# Mutating a minibinder against a Pseudomonadota esterase family protein

The site on this esterase family protein from Pseudomonadota poses a mixed chemical problem. A strand offers backbone hydrogen bonds, while the helices around it place nonpolar side chains close to acidic and basic ones. A 76-residue minibinder has to accommodate all of these at once.

Target sequence: MIVFDADEYLDKVQMPRILDNMIASGAIPPVTAAFVHNMDALSRGRELPANPDFADFLALELLPRLLRDTGLQADARRTVLAGSSYGGLAAVSAVLRHPAKFGNALSMSGSFWWHPSGTPASHEEFIARKIALGSELNTRFFLSAGLFEEGRDGHAGILRPNRHLRDVLQARGATVFHREYAGGHDYLVWRGAISDGLLALFGR

Starting binder: MKKVQPLNPSSPEELKEALKKIFGRSDDEVDDILDDDDDDVEAYIVYRDDDGDPSLELYLRSKKGMRFKIRLIKAR

All structures and binding outcomes here come from a predictive model, and none is measured.

At the start, the binder's third strand pairs with target residues V31 to H37, and its first two helices lie against target R65 to T70. Each variant is compared with the template, the best design so far, whose mutations it inherits. Residues belong to the binder unless marked as the target's.

## K69Y+K74W

K69Y+K74W is predicted to be deleterious. On the third strand, Y69 keeps its backbone bond to target H37 but trades a salt bridge with target D7 for an uncharged hydrogen bond. W74 reaches target T70, while F23 loses that residue, and L72 and A75 also lose packing. Either the missing charge or the bulky indole could be responsible. The template is unchanged.

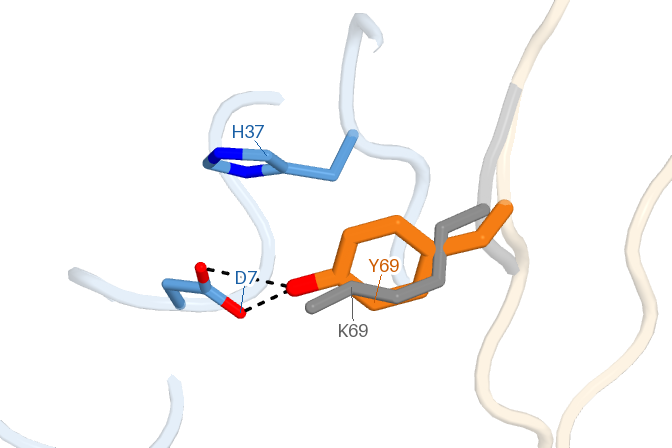
K69Y with target D7 and H37, showing the old side chain in gray, the new one in orange and target residues in blue. The close-ups each come from a single predicted structure, whose polar contacts are dashed; some don't hold up in repeat predictions, and the text doesn't count them.

## F23H+D40N+L72V+K74A

The model finds F23H+D40N+L72V+K74A neutral. In the first helix, H23 rests against target D69 instead of T70. The uncharged loop residue N40 gives up a salt bridge with target R65, and the smaller V72 still reaches target A34 and L66. A74, like the lysine, hardly meets the target. These positions seem to have some latitude, but the variant is not adopted.

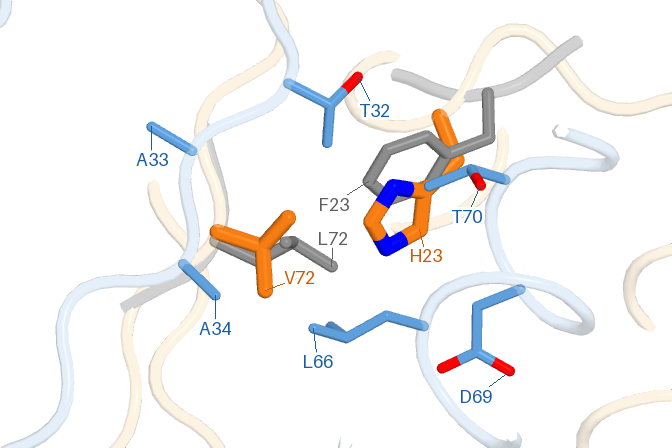
L72V and F23H with target T32, A33, A34, L66, D69 and T70.

## F23L+K64I

F23L+K64I is expected to bind about as well as the template, which stays. L23 shifts from target T70 to D69. In the loop before the third strand, I64 still lies against target D53 but cannot form lysine's salt bridge. That ion pair may be worth little, as is common where water competes for the charges.

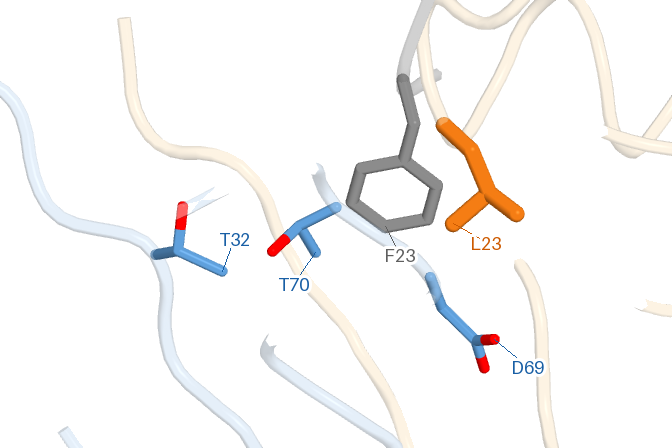
F23L with target T32, D69 and T70.

## D37S+A75F

D37S+A75F is predicted to stabilize the complex. Near the end of the third strand, A75 packs only against target L19, whereas F75 spreads across target P16, L19, I23, V31, A33 and F35 and keeps the backbone bond to target V31. In the second helix, S37 replaces salt bridges to target R65 and R68 with a hydrogen bond to the former, and removes a negative charge near target D69.

Covering the nonpolar patch is a likely source of the gain, although relieved repulsion may contribute. This variant becomes the template.

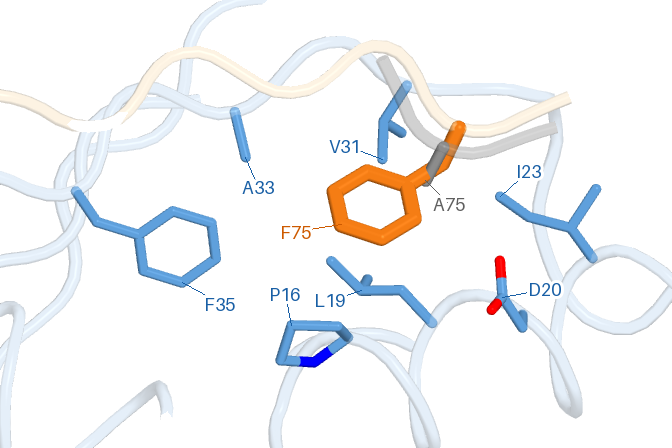
A75F with target P16, L19, D20, I23, V31, A33 and F35.

## K69R+R71L

K69R+R71L leaves predicted binding essentially unchanged. R69 preserves the salt bridge to target D7. Further along the strand, L71 packs against target L10, as the arginine does, and keeps the backbone bond to target F35. Each new side chain appears to repeat the old one's job, and neither is carried forward.

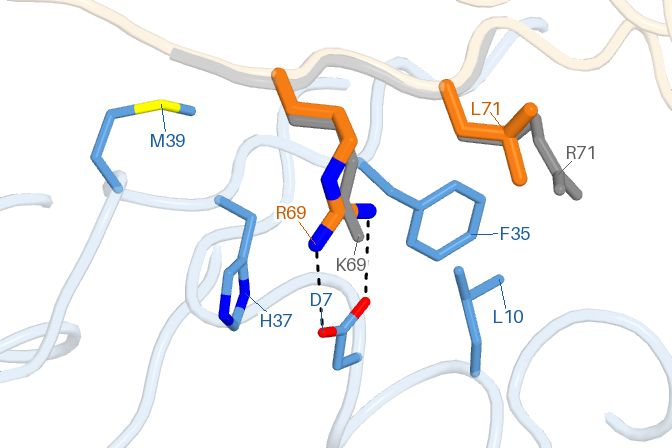
K69R and R71L with target D7, L10, F35, H37 and M39.

## S37K+K69R

By the model, S37K+K69R is neither more nor less likely to bind. K37 loses serine's hydrogen bond to target R65 and finds no lasting partner, while R69 again pairs with target D7. The serine bond therefore looks dispensable, and the template stands.

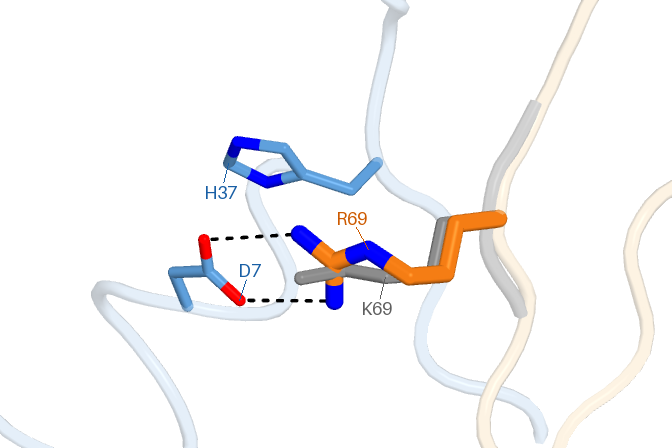
K69R with target D7 and H37.

## L19H+I73A

L19H+I73A is expected to be a stronger binder. In the first helix, L19 only grazes target D69, but H19 hydrogen-bonds to it, and Y44 on the first strand now does too. A73 keeps the backbone bond to target A33 and gives up packing on target F35, which R71 takes over. F75 loses touch with target I23 and V31.

Supplying polar partners to a carboxylate is a plausible benefit, though the two mutations are not tested separately. Both enter the template.

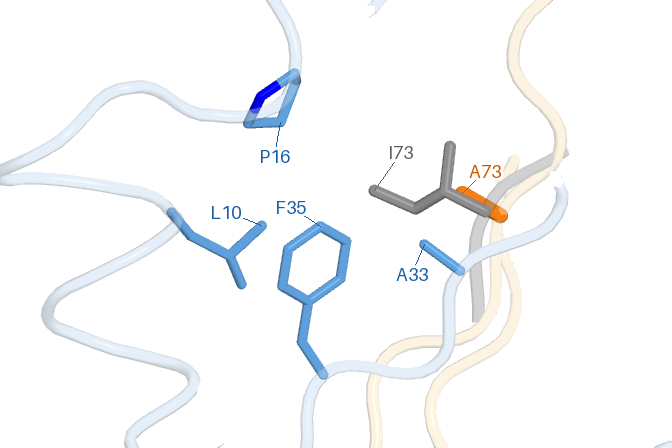
I73A with target L10, P16, A33 and F35.

## R25K+R76L

The prediction for R25K+R76L is neutral. In the loop between the helices, K25 reproduces arginine's hydrogen bond to the backbone of target R68 and its packing on target D69 and T70, so either donor seems to serve. The terminal residue 76 only skims target I23 and P30 in both forms. The template is retained.

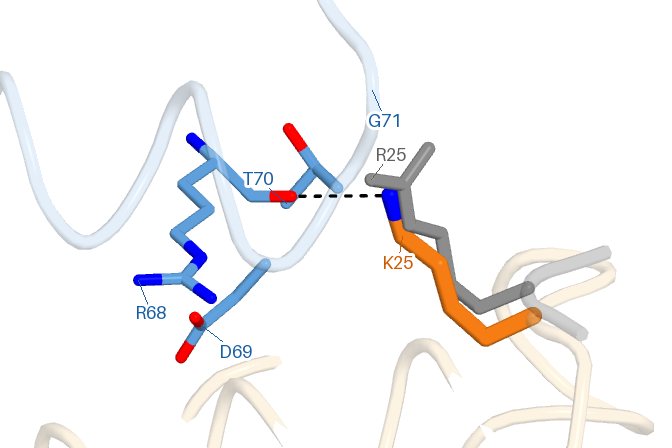
R25K with target R68, D69, T70 and G71.

## H19N+M66N

H19N+M66N is predicted to be strongly deleterious and is discarded. N19 loses the hydrogen bond to target D69, and both R25 and I33 lose their hold on target R68. At the start of the third strand, M66 packs against target E47, D53 and F54, whereas the shorter, polar N66 reaches only the first. Two separate regions loosen together, so neither mutation can be blamed alone.

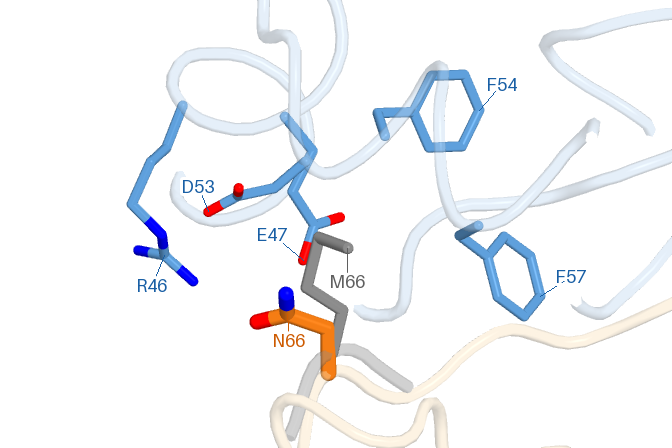
M66N with target R46, E47, D53, F54 and F57.

## K2R+I33E+I70L+K74V

K2R+I33E+I70L+K74V is much less likely to bind, by the model. In the second helix, I33 packs against target R68 and D69. E33 loses that packing and puts a negative charge beside the target aspartate, while D36 loses contacts with target R65 and R68.

L70 keeps isoleucine's partners, target A34, V36 and L62, and positions 2 and 74 have little or no contact in either form. Repulsion at position 33 is thus the likeliest explanation. The template stays.

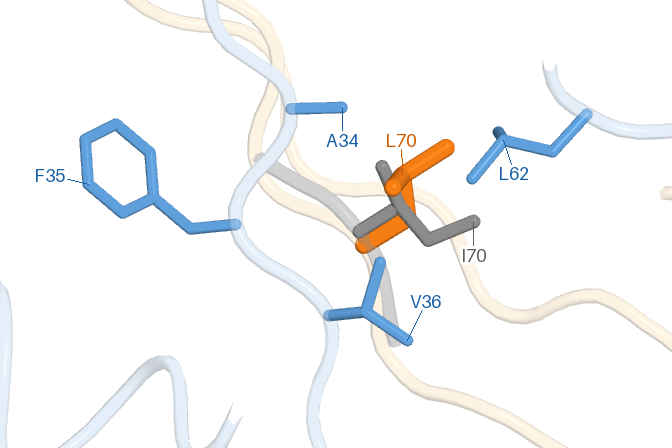
I70L with target A34, F35, V36 and L62.

## D35E+M66N+F68Y+K69R

D35E+M66N+F68Y+K69R is predicted to be beneficial and becomes the template. On the third strand, Y68 keeps phenylalanine's packing against target E47, F54 and F57, loses target V36 and N38, and adds a hydrogen bond to target E47. N66 again sheds some of methionine's packing but now hydrogen-bonds to target R46. R69 maintains the salt bridge to target D7, and E35 in the second helix has no steady contact.

The new polar bonds may account for the gain. Since M66N appears here too, the earlier loss probably reflects H19N, or a dependence of N66 on its neighbors.

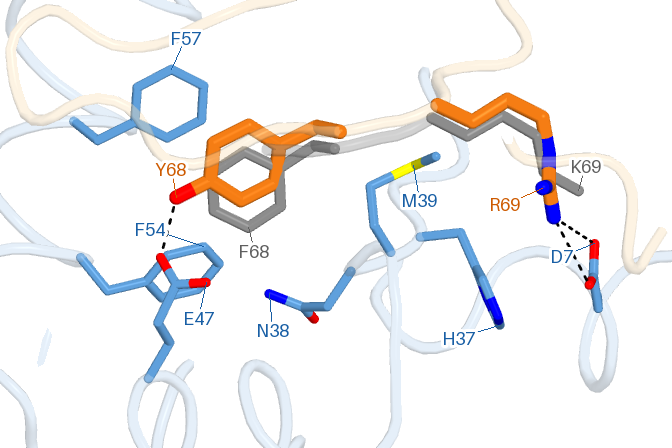
F68Y and K69R with target D7, H37, N38, M39, E47, F54 and F57.

## V30A+R71L

V30A+R71L is expected to be a weaker binder and is set aside. L71 retains the packing on target L10 and F35, and position 30 has no steady target contact, so the contacts do not explain the result. R71L is tolerated in an earlier template, which hints that A30 weakens the binder's own packing or that the context of position 71 has changed.

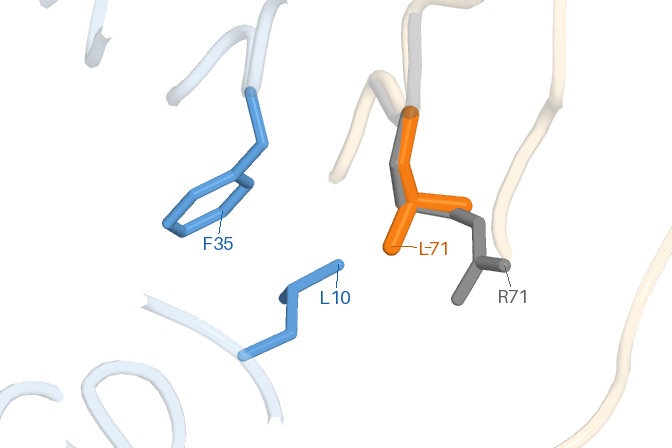
R71L with target L10 and F35.

## R25L+S37I

The model predicts that R25L+S37I destabilizes the complex. L25 packs against target T70 but has no side-chain donor for the backbone of target R68. I37 makes no steady contact, where serine only brushes target R65. H19, D36 and D40 also lose polar bonds to target D69 or R65. With lysine tolerated at position 25, the missing donor is a reasonable suspect, though I37 may contribute. The template is unchanged.

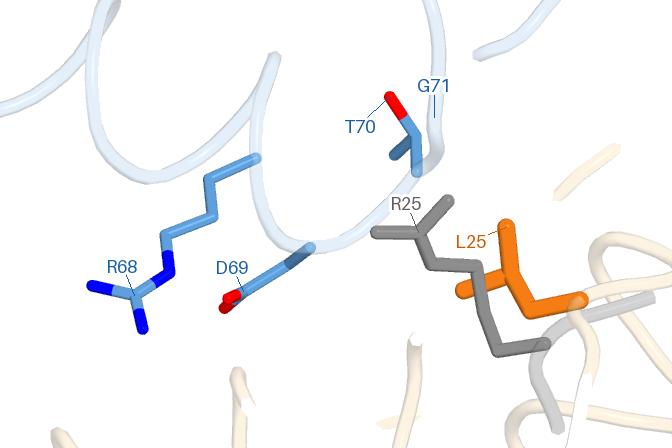
R25L with target R68, D69, T70 and G71.

## V4L+I45V

V4L+I45V is predicted to be neutral and is not kept. Near the N-terminus, L4 packs on target M39 just as valine does, and position 45 on the first strand has no steady target contact. H19 goes from hydrogen-bonding with target D69 to simply resting against it, suggesting that this bond is not indispensable.

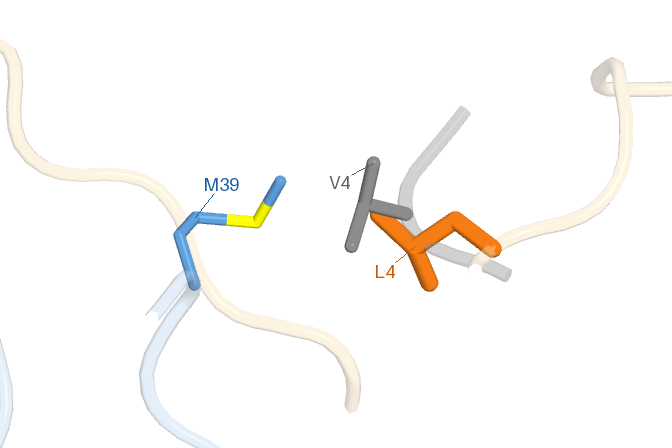
V4L with target M39.

## D36V+K63T

D36V+K63T is expected to be a far weaker binder. In the second helix, D36 forms a salt bridge with target R68 and a backbone hydrogen bond with target R65. V36 makes neither, and H19 and Y44 lose contacts with target D69. Loop residue T63 keeps its contacts with target E61 and adds a hydrogen bond. The damage therefore more probably comes from removing the acid beside the target arginines. The template stands.

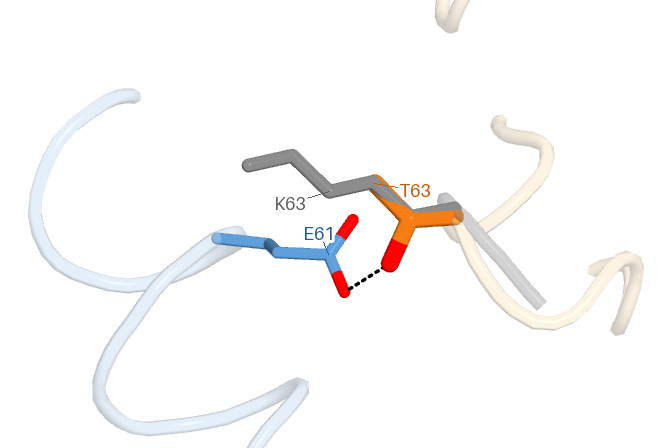
K63T with target E61.

## S37P+P54L

S37P+P54L is predicted to destabilize the complex severely and is dropped. Neither new residue has a steady target contact, yet H19 loses its bond to target D69, and R25 and I33 lose target R68. Proline lacks an amide hydrogen and may distort the second helix, while replacing the proline in the second strand could also disturb the fold.

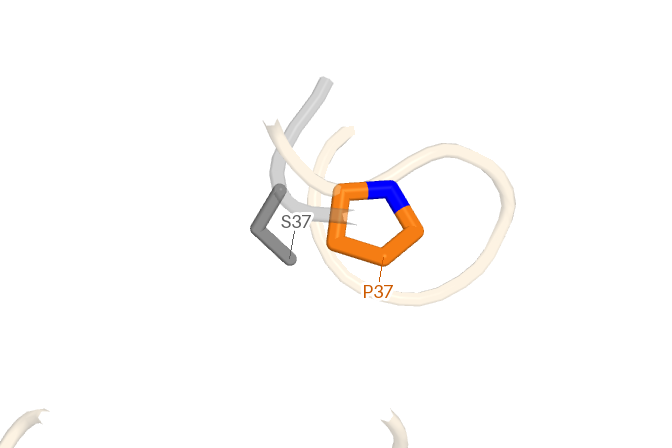
S37P, with the old binder laid onto the new pose and no target residue close enough to be drawn.

## L56I+R71M+K74Y+F75H

The model makes L56I+R71M+K74Y+F75H far less likely to bind. H75 touches only target T32, abandoning phenylalanine's packing on target P16, L19, A33 and F35 and the backbone bond to target V31. M71 preserves arginine's contacts, and positions 56 and 74 are marginal to the interface. H19 and D36 also lose bonds. A smaller, more polar ring probably suits the nonpolar patch poorly, though no variant isolates it. The template stays.

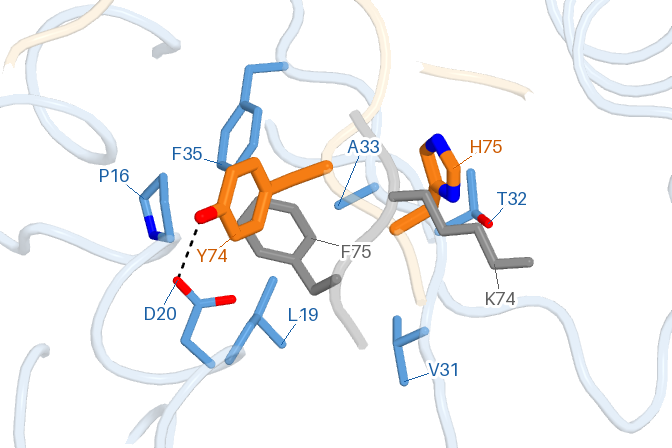
F75H and K74Y with target P16, L19, D20, V31, T32, A33 and F35.

## I33V+R69F+I70Y+L72W

I33V+R69F+I70Y+L72W is predicted to be strongly deleterious and is not adopted. The model cannot place this binder reliably, so its contacts are unknown. In the template, I70 fits against target A34, V36 and L62, and L72 against target A34, L66 and T70. Large aromatics may overfill these spaces. F69 also removes the charge facing target D7, and V33 shortens a side chain that packs on target R68 and D69.

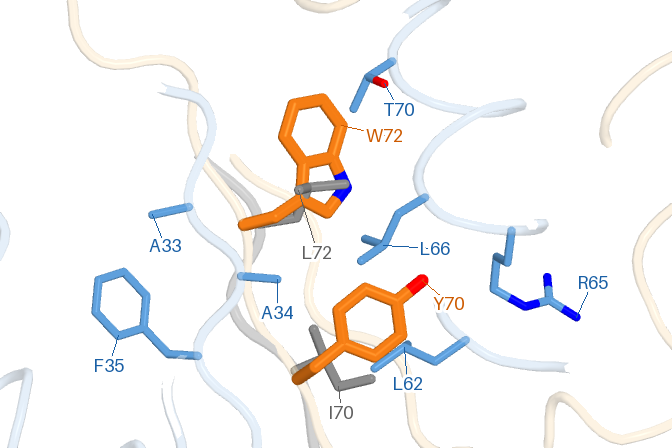
L72W and I70Y with target A33, A34, F35, L62, R65, L66 and T70.

## The resulting design

The best design carries L19H+D35E+D37S+M66N+F68Y+K69R+I73A+A75F. It is expected to be a far stronger binder than the starting design, and its interface is modelled with confidence.

Final binder: MKKVQPLNPSSPEELKEAHKKIFGRSDDEVDDILEDSDDDVEAYIVYRDDDGDPSLELYLRSKKGNRYRIRLAKFR

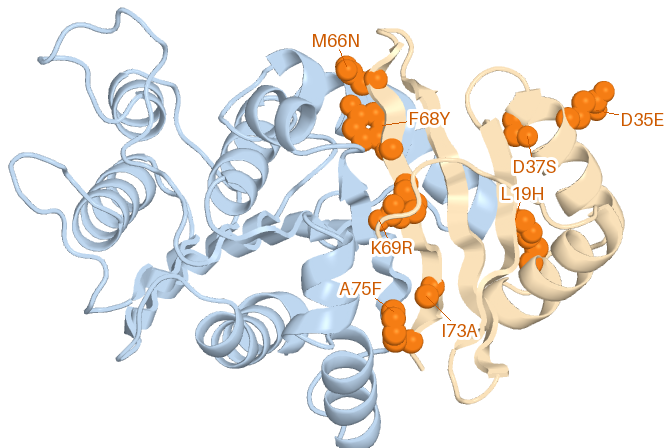
The whole final complex, with the target in pale blue, the binder in pale orange and side chains that differ from the start as orange spheres.

## What the target wants from a binder

The predictions favor a strand that pairs with target V31, A33, F35 and H37 through binder positions 75, 73, 71 and 69. Along it, they favor phenylalanine at 75 over the patch around target P16 and L19, aliphatic residues at 70 and 72, and lysine or arginine at 69 facing target D7. Alanine suffices at 73. Tyrosine at 68 and asparagine at 66 do well together, reaching target E47 and R46.

Against the helix bearing target R65, R68 and D69, the model favors aspartate at 36, isoleucine at 33, a side-chain donor at 25, and histidine at 19, with Y44 also bonding to target D69.

The changes to avoid, all inferred from variants with several mutations, are an acid at 33, loss of the charge at 36 or 69, leucine at 25, asparagine at 19, proline at 37, histidine at 75 and bulky aromatics at 70 and 72.